Target, an L,D-TPase catalytic domain-containing protein: MNPIPQRKIIIRRSSRQLELYDGNRLLASYPCAVGKNATPTPIGSYAVATKIMNPGGAFGSRWLGLSLPDYGIHGTNKPSSIGTQASLGCIRMHNHQVEALYNQVGVGTPVIITE

Starting design, a 72-residue minibinder: NPFLDFDYKNFDPDDEEEKRKWIKKYRDPFLNATDEEIEKMRKAMSKDEFVMFLVMFRMYRRLIKEYDKENQ

Co-folded model of the target and the binder:
């Protein structure tokens, strides 16, 4: 048995909130943008697969790639879109908040996308 | 190679005029991209840059498809 911290991310599409947990304890809740109806952020159970600093442009300051290829949690150069259904499927966060998230999760951290 | 000249970091897909101009220029290269062209990109950039390139490539293919549905 490996008694490691049970960090996980839950993304709620309906409220446009990304929640960070340690076990059952909510550590933080961040507003996010999710996919438009035509390009929805796919509901499912995933994990952080890649971490990239300073991807730049539309991706802002951090990239947390999901085990679902070509989807990720990232920053933004369009902060006015946060809290809306504005993306082509990825999850956008304010740069300072995705930086904080990036420092608190690792490859393998569960990411659950739900309503 | 059309992807070497694309400034994916500075394109704003939420600006409708910028999106329209971008789609006019890049529809065919993005929809008809060959494995050879993608492999050239993989060789031309770092691993992290290529991961981001693939994300952008597939995201903008979705942008093109969405745009076509809305404008039929």
């Amino acid at each position: 048995m490996n008694p490691i911290p049970q960090r996980k991310i839950i993304i709620r599409r309906s409220s446009r909130q990304l929640e960070l947990y340690d076990g059952n304890r909510l550590l933080a809740s961040y507003p996010c943008a999710v996919g438009k109806n035509a390009t929805p952020t796919p509901i499912g159970s995933y994990a952080v697969a890649t971490k990239i600093m300073n991807p730049g442009g539309a991706f802002g300051s951090r990239w947390l790639g999901l085990s679902l290829p070509d989807y990720g949690i990232h920053g933004t150069n369009k902060p006015s879109s946060i809290g809306t259904q504005a993306s082509l499927g990825c999850i956008r966060m304010h740069n300072h908040q995705v930086e904080a998230l990036y420092n608190q999760v690792g490859v393998g951290t569960p990411v659950i996308i739900t309503e | 190679n059309p992807f070497l000249d694309f400034d994916y970091k500075n394109f704003d897909p939420d600006d409708e005029e910028e999106k329209r101009k971008w789609i006019k220029k890049y529809r065919d290269p993005f929809l008809n991209a060959t494995d050879e062209e993608i492999e050239k990109m993989r060789k031309a950039m770092s691993k992290d840059e290529f991961v981001m390139f693939l994300v952008m490539f597939r995201m903008y293919r979705r942008l093109i498809k969405e745009y076509d549905k809305e404008n039929q």

The site on the target consisted mostly of loops, with I52 and W63 contributed by strands. Helix 3 of the binder lay across it, setting M52 and V55 against a hydrophobic patch formed by target I52, P55, F59 and W63, then running past target D70, L88 and A38. From a binder loop, K9 reached the backbone of target P55 and D12 paired with target K78. All structures and outcomes here were computed, and nothing was measured in an assay. Each candidate was made from the baseline, the best design up to that point, and compared with it.

The first candidate combined M56A and M59Q in helix 3. M56 had no steady contact with the target, while M59 lay against target F59 and L88. Relative to the starting design, the pair strengthened the predicted association. A56 now touched target F59, Q59 kept only target L88, and binder K9 gained a backbone hydrogen bond with target A58. A smaller residue at 56 may have let the helix settle around target F59, although neither substitution was tested alone. Both were carried forward.

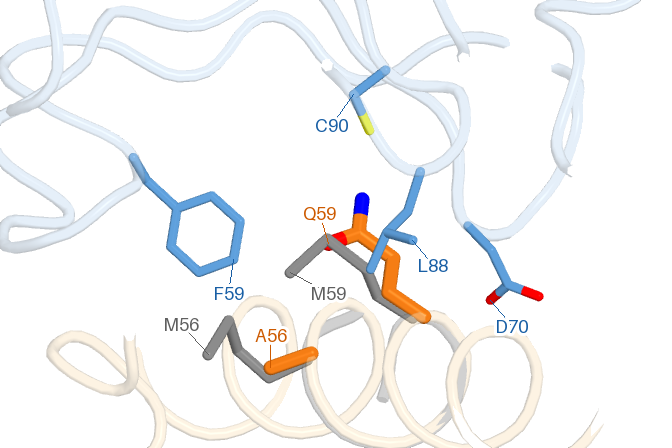
M59Q and M56A beside target F59, D70, L88 and C90, with old side chains in gray, new ones in orange and target residues in blue. In every panel, a dashed line is a polar contact in that particular model; the discussion ignores those that don't recur across predictions.

M52E and L63M came next, both in helix 3. M52 had nestled among target I52, P55, F59 and W63, and L63 had rested on target L88. Engineered into the baseline, the substitutions were predicted to loosen binding severely, and they were dropped. The binder could not be placed on the target with confidence. Burying a charged glutamate in a hydrophobic patch was a likely cause, though L63M may have contributed.

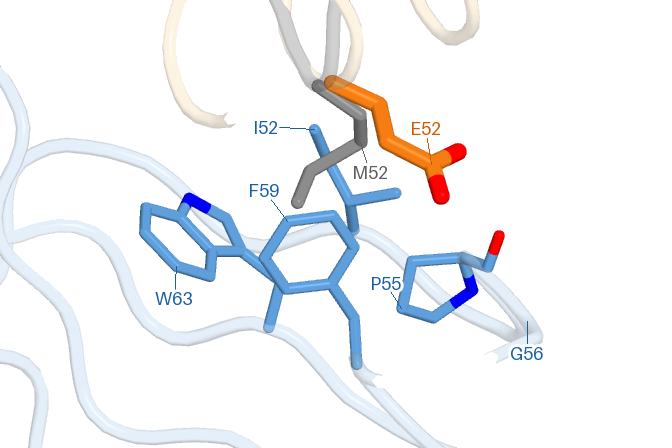
M52E, laid onto the earlier design's pose, with target I52, P55, G56, F59 and W63.

D48I and A56I put isoleucines in helix 3, where D48 had touched target I52 and A56 target F59. Introduced together, they were a setback for modelled binding and were not kept. I48 only grazed target I52, while I56 stayed on target F59. Binder K9 lost its hydrogen bonds and D14 its salt bridge to target K36, as binder Y8, Q59 and E66 picked up contacts with target P55, D70 and T39, respectively. The branched side chains may have shifted how the binder sat.

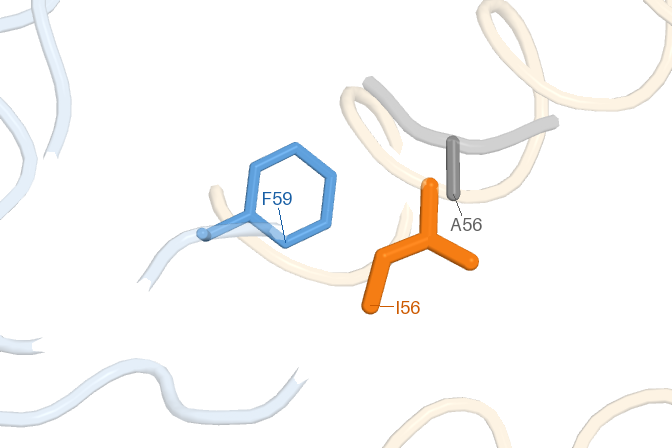
A56I next to target F59.

E66I replaced a helix 3 glutamate that lay against target A38. In this variant, predicted recognition of the target was essentially intact, and the baseline stayed as it was. I66 still met target A38, although binder L63 came away from target L88. This contact apparently did not require a charge.

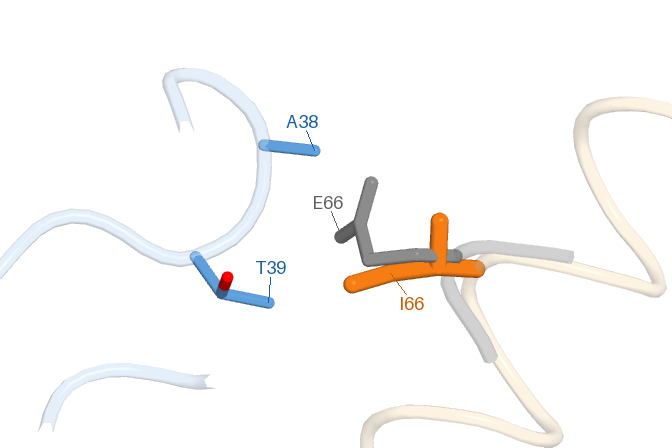
E66I with target A38 and T39.

K9S shortened the loop lysine that hydrogen-bonded to the backbone of target P55 and A58. With it, the binder was predicted to hold the target about as firmly, and it was not adopted. S9 made a backbone hydrogen bond to target N77 instead, and binder R62 gained one to target Y71. The new polar contacts may have offset those lost.

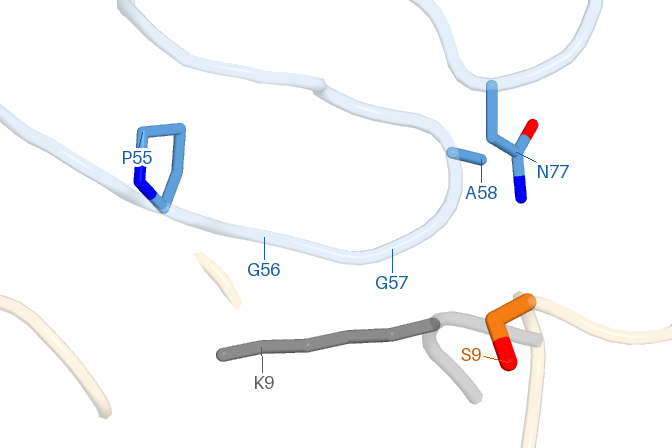
K9S with target P55, G56, G57, A58 and N77.

D48W placed a large aromatic side chain where the helix 3 aspartate had met target I52. It weakened the computed association relative to the baseline and was discarded. W48 still leaned on target I52, and binder R62 added contacts with target T39 and Y71, so the contacts did not explain the loss. Position 48 may simply have suited a small, polar residue.

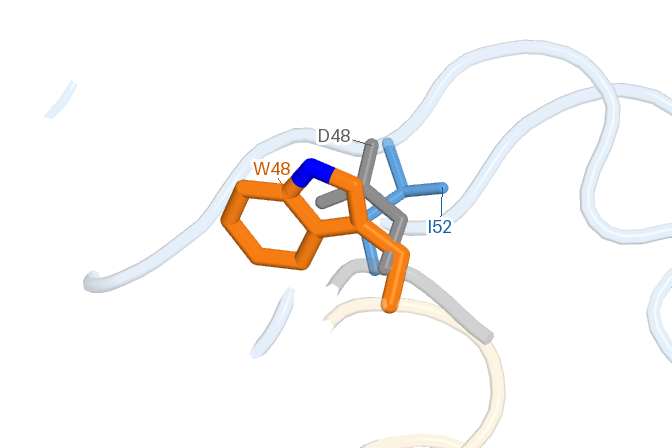
D48W beside target I52.

Another helix 3 candidate joined M52F to R62K. M52 had occupied the hydrophobic patch, and R62 had hydrogen-bonded to the backbone of target L88. Built into the baseline, the pair greatly loosened predicted binding and was set aside. F52 touched the same residues as the methionine, K62 bonded to target Y71 instead, and binder Q59 reached the backbone of target D70. A rigid ring may have fitted the patch less well than a flexible chain, but its effect could not be separated from the lysine's.

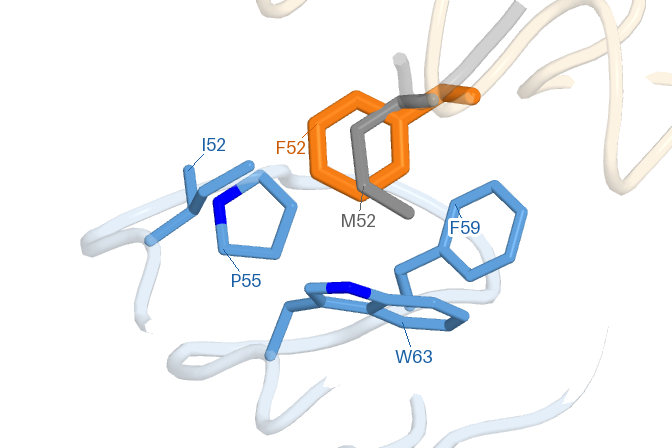
M52F among target I52, P55, F59 and W63.

R62M, on its own, exchanged the arginine that bonded to the backbone of target L88 for an uncharged side chain. It was an improvement for predicted binding and entered the baseline. M62 rested against target T39. The salt bridge to target K36 passed from binder D14 to E66, and binder A56 eased off target F59. Nonpolar contact with the threonine was probably worth more than a hydrogen bond that required partly stripping water from a charged group.

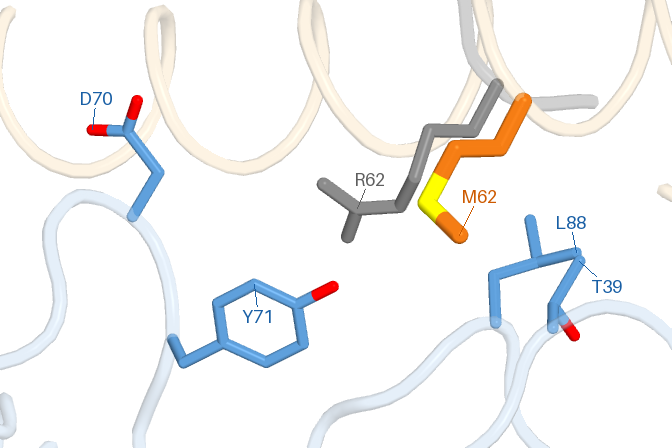
R62M with target T39, D70, Y71 and L88.

W22F reduced the size of an aromatic residue in helix 1 that had no lasting contact with the target. In the W22F variant, computed recognition was better, and the substitution was kept. F22 made no steady contact either, while binder L63 left target L88 and binder E66 lost its salt bridge to target K36. The contacts offered no explanation, though a change in the binder's own packing was possible.

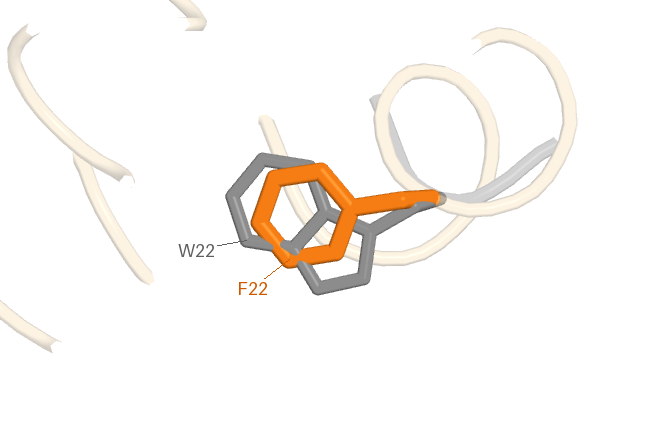
W22F, with no target residue near enough to draw.

N1D and D5E altered loop residues near the binder's N terminus, neither of which engaged the target. With both, the binder was expected to hold the target about as firmly as before, and the baseline was unchanged. The new residues also stayed clear of the target, which probably explained why the extra charge and length mattered little.

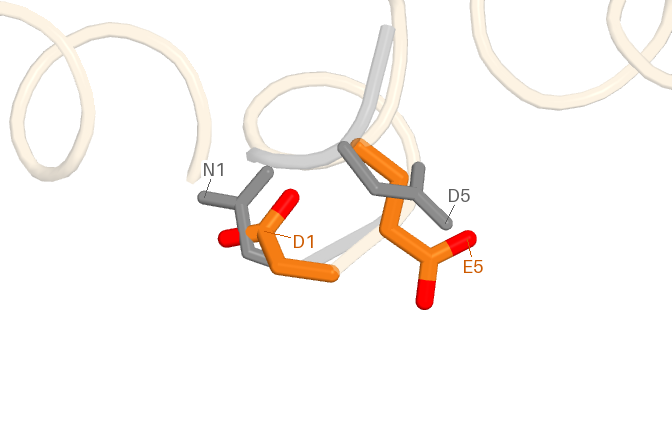
N1D and D5E, with no target residue close enough to show.

Y8F removed the hydroxyl from a loop tyrosine that lay on target F59, and E49D shortened a helix 3 residue with no steady target contact. Together they strengthened the predicted association, and both joined the baseline. F8 remained against target F59, and D49 stayed out of the interface. A less polar ring may have suited that hydrophobic neighbor, but the contacts were much the same and neither substitution could be credited alone.

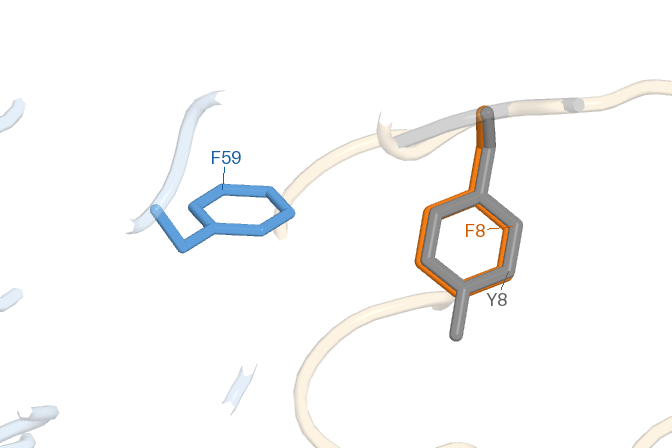
Y8F next to target F59.

K9V in the loop was paired with E66Y in helix 3. K9 had bonded to the backbone of target P55 and A58 and by now also lay along target F59, while E66 touched target A38. Engineered into the baseline, the pair sharply loosened modelled binding and was rejected. V9 retained only the backbone bond to target A58, and Y66 stayed on target A38. Unlike the earlier serine, valine found no new partner, which may have mattered, as may the bulk of the tyrosine.

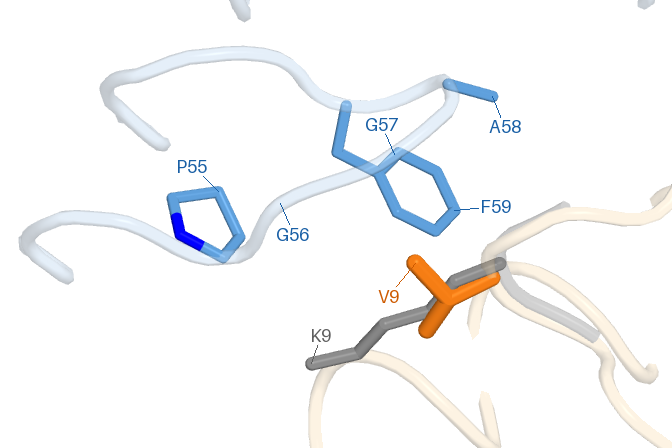
K9V with target P55, G56, G57, A58 and F59.

Q59M and M62R restored two starting residues in helix 3, where Q59 had contacted target L88 and M62 target T39. The reversal was a setback for predicted binding and was not retained. M59 touched target F59 and L88, and R62 left target T39 to lie on target Y71 and bond to the backbone of target L88. Binder L63 regained target L88, while binder K9 slipped off target F59. The result agreed with the earlier preference for methionine at 62, without isolating position 59.

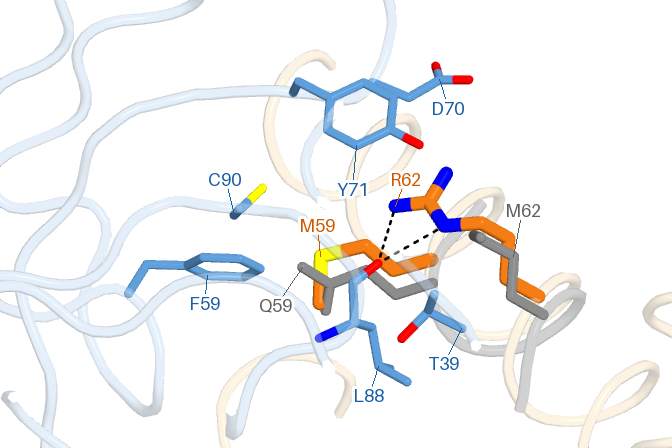
M62R and Q59M with target T39, F59, D70, Y71, L88 and C90.

R58F replaced a helix 3 arginine that lay against target D70 and Y71, hydrogen-bonding to that tyrosine and to the backbone of target D70 and L88. In this variant, predicted recognition was poorer, so the arginine stayed. F58 still pressed against target D70 and Y71, but its ring could not donate the hydrogen bonds, the likely source of the loss.

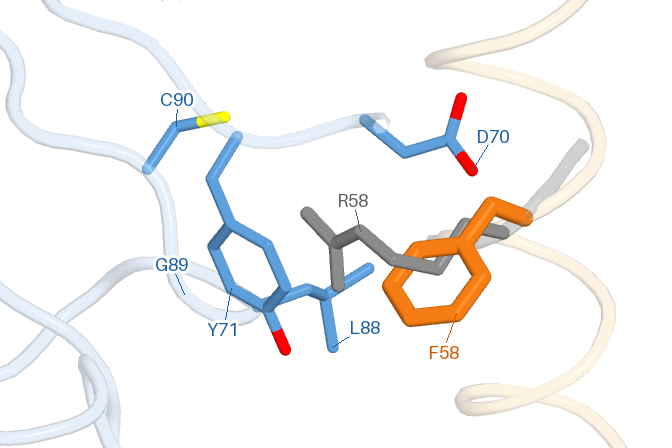
R58F with target D70, Y71, L88, G89 and C90.

R58Y put a ring bearing a hydroxyl in place of the same arginine and its bonds to target D70, Y71 and L88. With it, the modelled binder held the target less firmly, and the baseline stood. Y58 touched only target D70, although binder L63 returned to target L88. A hydroxyl apparently could not stand in for the charged, branching tip of arginine.

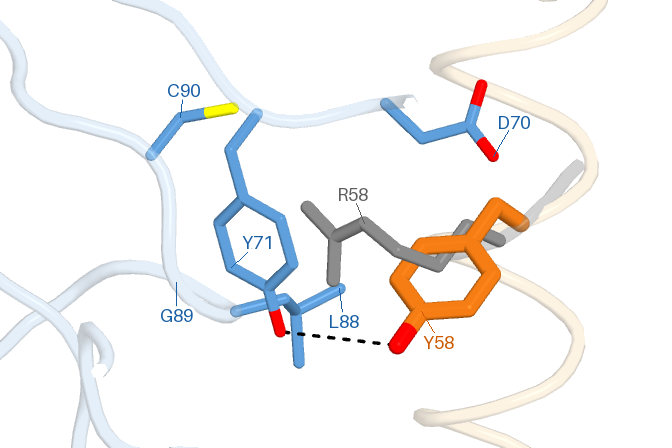
R58Y with target D70, Y71, L88, G89 and C90.

A56F and E66V were combined in helix 3, where A56 had just brushed target F59 and E66 had rested on target A38. Relative to the baseline, they greatly weakened the predicted association and were left out. F56 found no steady target contact, V66 only skimmed target A38 and T39, and binder L63 regained target L88. Bulk at 56 may again have disturbed the fit, though valine, which is poorly suited to helices, could also have been responsible.

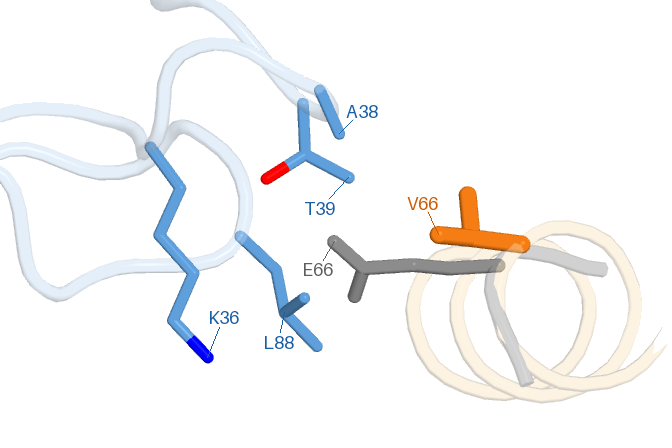
E66V with target K36, A38, T39 and L88.

The best design overall carried Y8F, W22F, E49D, M56A, M59Q and R62M. It was predicted to bind far better than the starting design, and its interface was modelled with confidence.

Final design: NPFLDFDFKNFDPDDEEEKRKFIKKYRDPFLNATDEEIEKMRKAMSKDDFVMFLVAFRQYRMLIKEYDKENQ

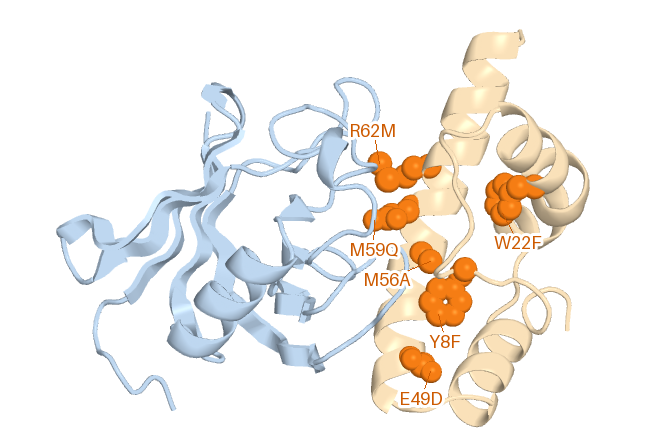
The final complex, with the target in pale blue, the binder in pale orange and the side chains that differ from the start as orange spheres.

Against this target, the predictions favored a helix that covered the hydrophobic patch around target F59 and W63 with a flexible methionine at 52, alongside V55, which was never varied. They favored arginine at 58, hydrogen-bonded to target D70, Y71 and L88, and an uncharged methionine at 62 against target T39. Alanine at 56 with glutamine at 59 was preferred as a pair, as was phenylalanine at 8 with aspartate at 49, and phenylalanine at 22 helped from outside the interface. In the binder loop, K9 held the backbone of target P55 and A58, while the acidic D12 and D14, also never varied, paired with target K78. Serine at 9 and isoleucine at 66 were tolerated.

The predictions argued most directly against aromatic rings at 58, tryptophan at 48 and arginine at 62. On the less certain evidence of paired substitutions, they also disfavored glutamate or phenylalanine at 52, bulky residues at 56, isoleucine at 48, and valine at 9 combined with tyrosine at 66.